# Side-chain replacements in a nanobody against a Pseudomonadota lipoprotein

The target is a lipoprotein from Pseudomonadota, or possibly one domain of it.

Target sequence: MDQKNQLILLAEQATEDLFRWSRFVAHTEFLWQDITLVTDADAWQRQWFELEIVNGLALSEWEEDGRPNDWSARWREGYQQEAVELVNELLGLLGATTFQIH

Starting nanobody, numbered sequentially along the chain: QVQLVESGGGLVQAGGSLRLSCAASGSFTSKDAMGWYRQAPGKQRDFLAVIFHDGRIYYADSVKGRFTISRDNAKNTAYLQMNSLKVEDTAVYYCAARGYGLGGRRYWGQGTQVTVSS

Every structure and effect described here is a computed prediction, untested by experiment.

## Step 1: Tyr100→Pro

With Tyr100→Pro, in the binder's CDR3 loop, predicted affinity falls. In the starting design, which is the current reference, the tyrosine lies against target Glu61 and hydrogen-bonds to target Glu64. Proline has no hydroxyl and restricts the backbone, but the variant cannot be placed reliably enough to show whether either matters.

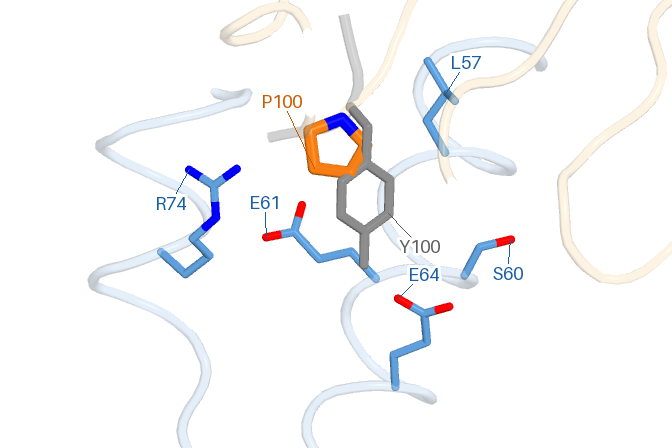
Tyr100→Pro, with the old side chain in gray, the new one in orange and target residues, including Glu61 and Glu64, in blue. Throughout, dashed lines are the polar contacts of just the one model drawn; a bond that most other predictions lack is treated as absent in the text.

## Step 2: Gly103→Arg

Computed binding goes down with Gly103→Arg, also in CDR3. The glycine backbone hydrogen-bonds to the backbone of target Gly78, whereas arginine finds no lasting partner. Elsewhere, binder Lys31 gains packing against target Glu64, but target Glu50 loses its packing with binder Tyr37 and its salt bridge with binder Arg98. A long side chain may keep the loop from approaching closely.

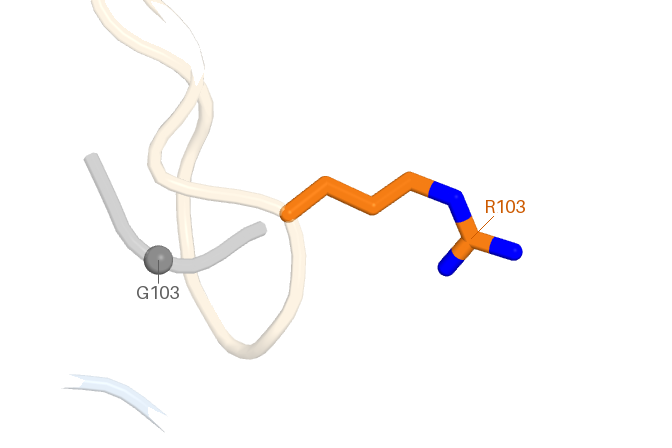
Gly103→Arg, with the old binder laid onto the new pose and no target residue near enough to draw.

## Step 3: Phe52→Arg

The predicted effect of Phe52→Arg, in CDR2, is strongly negative. The phenylalanine ring covers target Ile53, Gly56 and Leu57, a nonpolar patch of helix where glycine leaves room for a flat group. No dependable pose emerges with arginine, plausibly because burying a charge on that patch is costly.

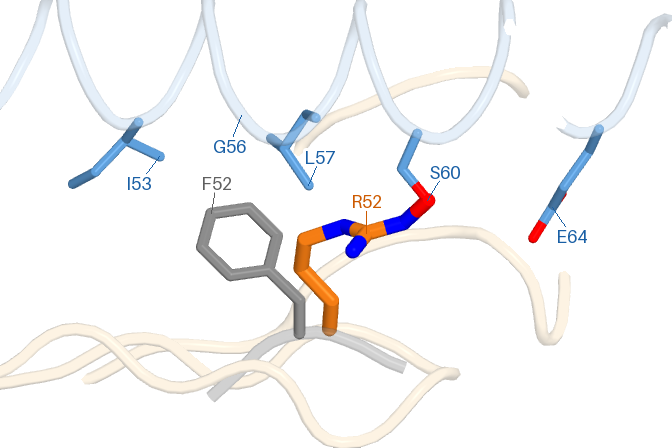
Phe52→Arg beside target Ile53, Gly56 and Leu57.

## Step 4: Arg98→Val

Arg98→Val, in CDR3, leaves the nanobody less likely to bind, by the model. Arginine rests against target Ile53 and Leu57 while forming salt bridges with target Glu50 and Glu82. Valine keeps only the nonpolar contacts. Binder Val50 now meets target Ile53, and binder Arg106 hydrogen-bonds to the backbone of target Glu50, but these gains apparently do not make up for losing a polar group between two glutamates.

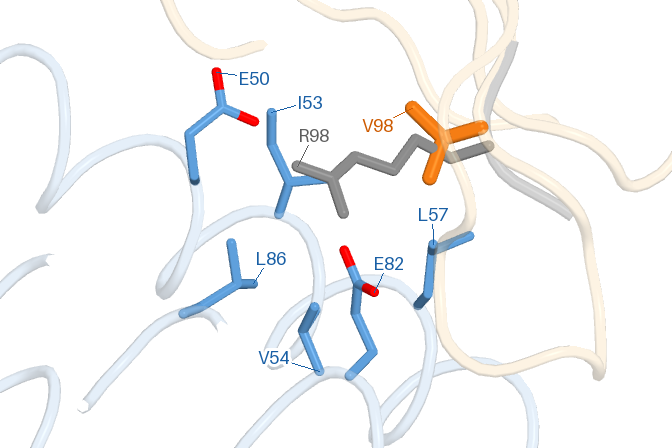
Arg98→Val among target Glu50, Ile53, Leu57 and Glu82.

## Step 5: Phe52→Glu

Predicted affinity falls sharply with Phe52→Glu. The ring that covers target Ile53, Gly56 and Leu57 is removed, and the binder's placement becomes uncertain. Since both charges fare badly here, the likely requirement is a nonpolar surface.

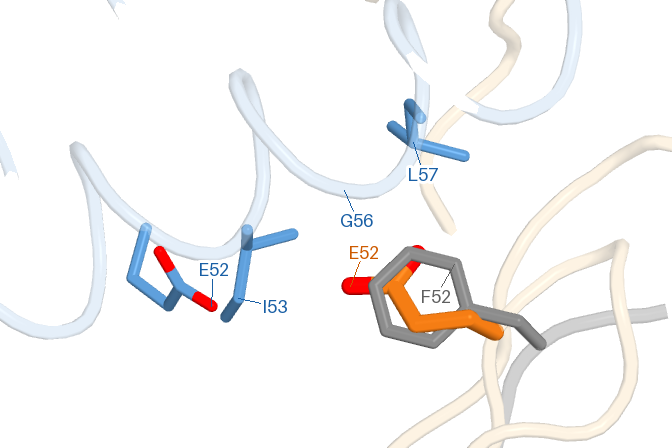
Phe52→Glu laid onto the reference pose, near target Ile53, Gly56 and Leu57.

## Step 6: Gly104→Tyr

The CDR3 replacement Gly104→Tyr is predicted to be very harmful. Glycine only grazes target Leu57, Gly78 and Glu82, so little direct contact is at stake. A rigid ring might crowd the site or reshape the loop, though there is no trustworthy pose to confirm this.

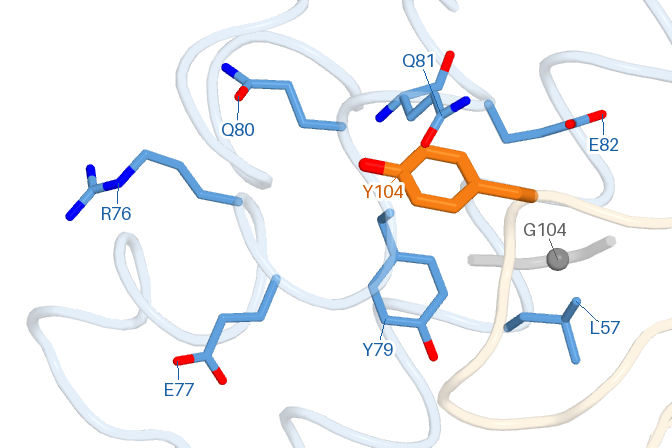
Gly104→Tyr laid onto the reference pose, near target Leu57, Tyr79 and Glu82.

## Step 7: Tyr100→Phe

With Tyr100→Phe, computed binding goes down steeply. Phenylalanine retains a ring that could lie on target Glu61 but lacks the hydroxyl for bonding to target Glu64, and the complex is no longer modelled with confidence. This reference may depend on that bond, although the contacts do not explain why phenylalanine fares worse than proline.

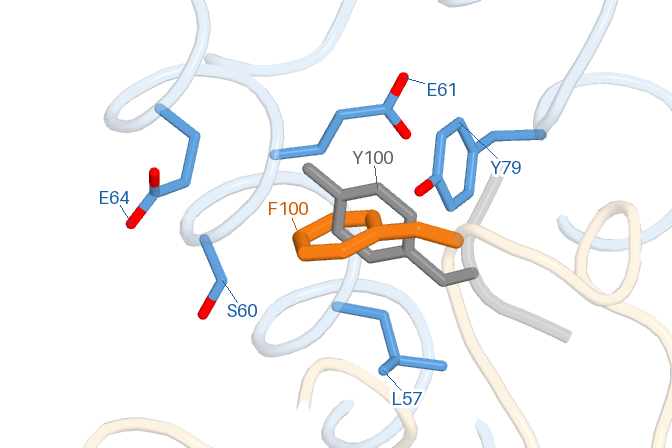
Tyr100→Phe beside target Ser60, Glu61 and Glu64.

## Step 8: Gly103→Met

Gly103→Met has a large negative predicted effect. In place of glycine's backbone bond to target Gly78, there is now no well-defined arrangement of the two proteins. A charged and a nonpolar side chain both set the design back, suggesting that glycine's small size or backbone freedom is what matters.

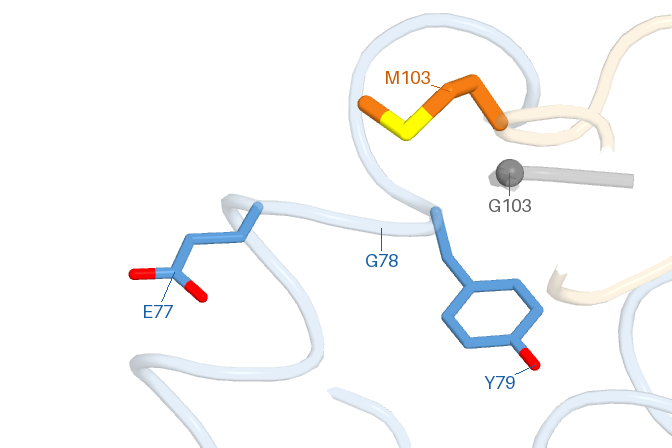
Gly103→Met laid onto the reference pose, near target Glu77, Gly78 and Tyr79.

## Step 9: Ala33→Gln

By the model, Ala33→Gln in CDR1 makes the design far less likely to bind. Alanine's methyl group touches target Leu57. Glutamine may be too long or too polar for that spot, but its position cannot be established. The starting design is still the reference.

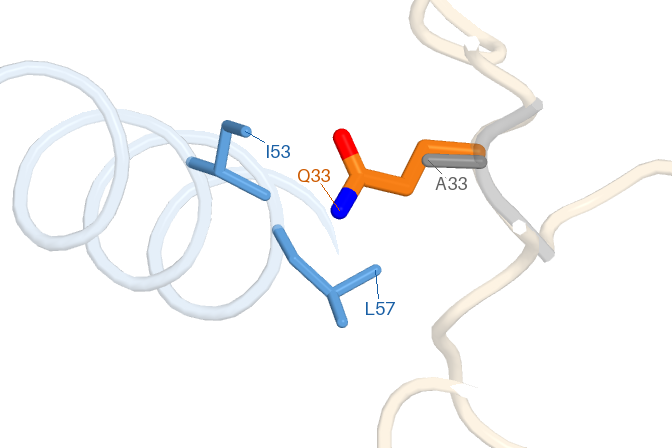
Ala33→Gln beside target Ile53 and Leu57.

## Step 10: Tyr58→Leu

With Tyr58→Leu, in CDR2, predicted affinity rises. Tyrosine hydrogen-bonds to target Glu52, while leucine nestles against both that residue and target Phe49. Binder Ala60 also reaches target Phe49, although binder Tyr37 loses its packing on target Glu50. Covering an aromatic ring is probably worth more here than a hydrogen bond for which water can compete. This variant becomes the reference.

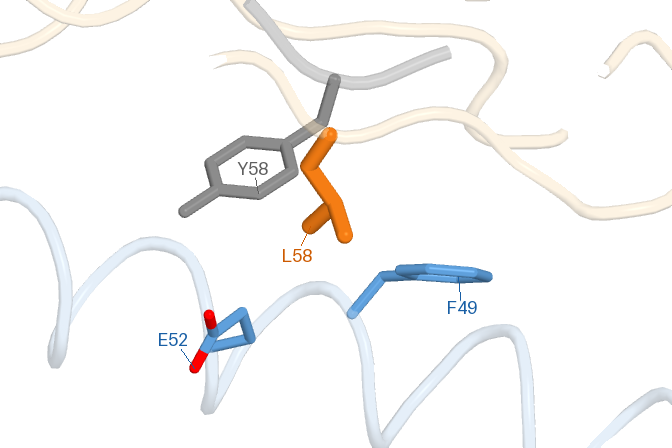
Tyr58→Leu beside target Phe49 and Glu52.

## Step 11: Tyr100→Phe

On the Leu58 reference, Tyr100→Phe is predicted to be harmless, with no clear gain. The hydrogen bond to target Glu64 disappears, but the ring sits against target Glu61 and Glu64. The contrast with step 7 suggests that Leu58 steadies the interface enough to spare this bond: a replacement's effect depends on the design that receives it. The reference keeps Tyr100.

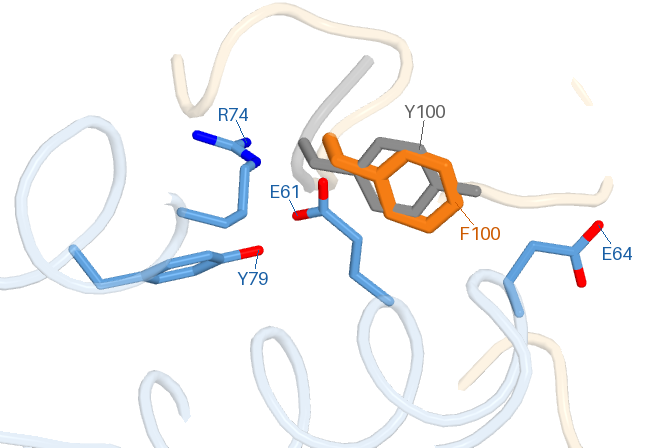
Tyr100→Phe near target Glu61, Glu64, Arg74 and Tyr79.

## Step 12: Tyr100→Pro

Computed binding stays about level when Tyr100→Pro is made on the same reference. Proline gives up the tyrosine's contacts with target Glu61 and Glu64 and forms no consistent ones of its own. With Leu58 present, even the ring seems dispensable. The replacement is not carried forward.

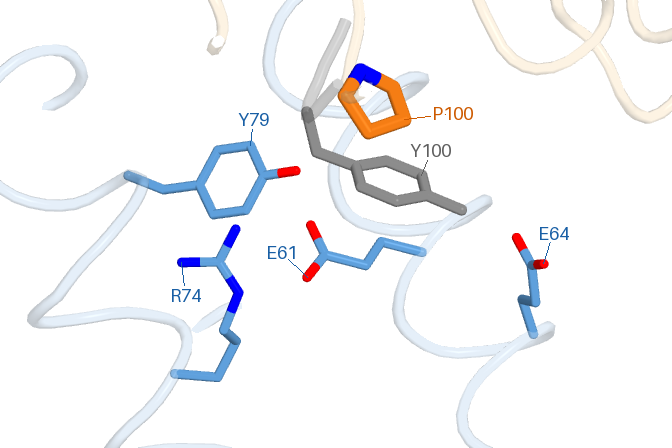
Tyr100→Pro near target Glu61, Glu64, Arg74 and Tyr79.

## Step 13: Gly104→Met

The predicted effect of Gly104→Met is roughly neutral. Glycine just brushes target Glu82 in this reference, while methionine lies against target Leu57, Tyr79 and Glu82. The cost of ordering a flexible side chain may cancel the added contact. Methionine might fit where tyrosine does not, but step 6 uses a different reference, so the comparison is loose. Binder Gly104 stays.

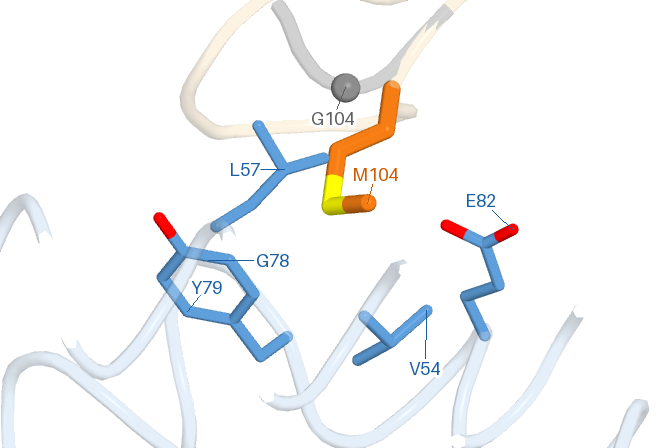
Gly104→Met among target Leu57, Tyr79 and Glu82.

## Step 14: Asp54→Glu

Asp54→Glu, in CDR2, leaves predicted affinity essentially unchanged. Either acid hydrogen-bonds to target Ser60 and holds a negative charge near target Glu63. The longer side chain thus preserves both the bond and the probable repulsion, and the reference retains Asp54.

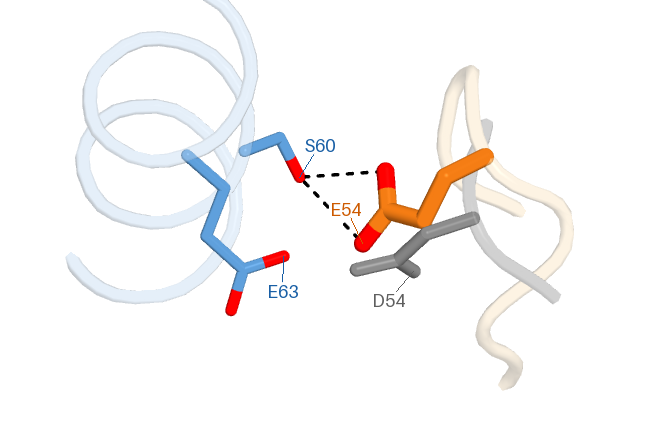
Asp54→Glu beside target Ser60 and Glu63.

## Step 15: Arg98→His

Computed binding goes up with Arg98→His. In this reference, arginine touches target Leu57 and forms a salt bridge with target Glu82; histidine instead leans on target Ile53. Binder Tyr37 regains its packing against target Glu50, and the backbone of binder Gly101 gains a hydrogen bond to target Arg74. Binder Asp54 and Arg56 both lose their hydrogen bonds to target Ser60.

Histidine is compact yet polar, which may let neighboring residues settle while suiting the acidic surroundings better than valine. That is tentative, because several contacts shift together and the valine result comes from the starting design. The His98 variant becomes the reference.

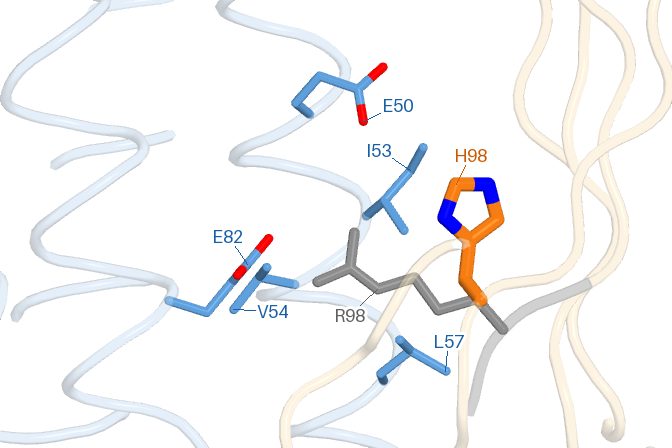
Arg98→His among target Glu50, Ile53, Leu57 and Glu82.

## Step 16: Gly99→Arg

With Gly99→Arg, in CDR3, the nanobody is about as likely to bind as before, by the model. Both residues make only glancing contact with target Leu57, and the new charge finds no partner despite the target's many glutamates. The reference keeps Gly99.

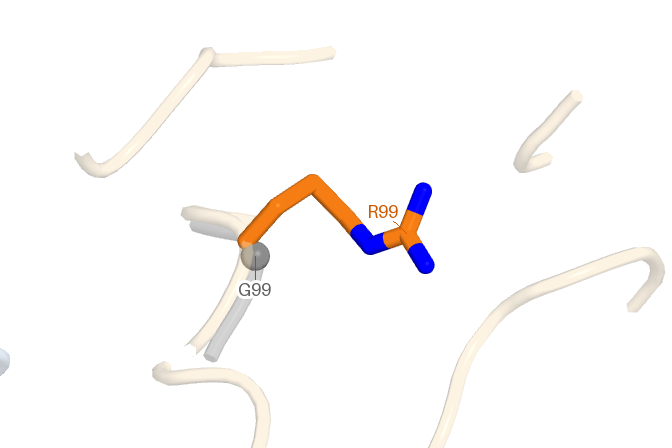
Gly99→Arg, with no target residue near enough to draw.

## The resulting design

The best design carries Tyr58→Leu/Arg98→His, and its predicted affinity is far above that of the start.

Final sequence: QVQLVESGGGLVQAGGSLRLSCAASGSFTSKDAMGWYRQAPGKQRDFLAVIFHDGRILYADSVKGRFTISRDNAKNTAYLQMNSLKVEDTAVYYCAAHGYGLGGRRYWGQGTQVTVSS

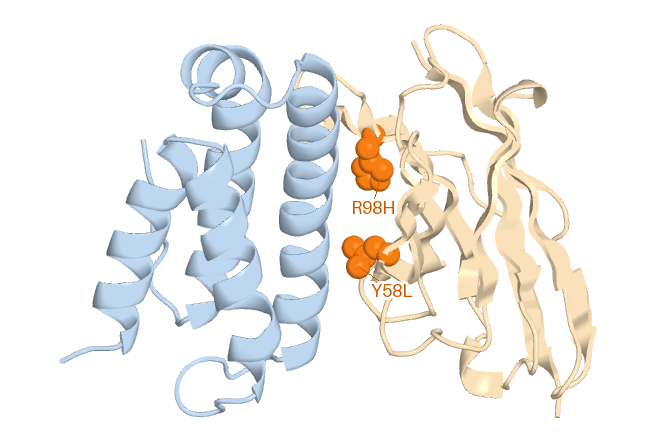
The final complex, with the target in pale blue, the binder in pale orange and the Leu58 and His98 side chains as orange spheres.

## What this target wants from a binder

The predictions favor covering the target's helical patch of Phe49, Ile53, Gly56 and Leu57 with mostly nonpolar side chains. Binder Phe47, Val50, Phe52 and Leu58 do this, joined by a compact histidine at 98. Of these, positions 47 and 50 are supported only by modelled contacts, as neither is varied.

Polar partners surround the patch. Binder Lys31, His53 and Tyr100 engage target Glu64, binder Tyr37 and Arg106 engage target Glu50, and binder Asp46 pairs with target Arg46. The CDR3 backbone also contributes, bonding through Gly101 to target Arg74 and Tyr79, and through Gly103 to target Gly78.

Judged on the starting design, the predictions disfavor a charge at binder position 52, long side chains at 103, glutamine at 33, valine at 98 and tyrosine at 104. They favor keeping Tyr100 in that design, though it tolerates phenylalanine or proline once Leu58 is present. Methionine at 104, a longer acid at 54 and a positive charge at 99 bring no predicted benefit.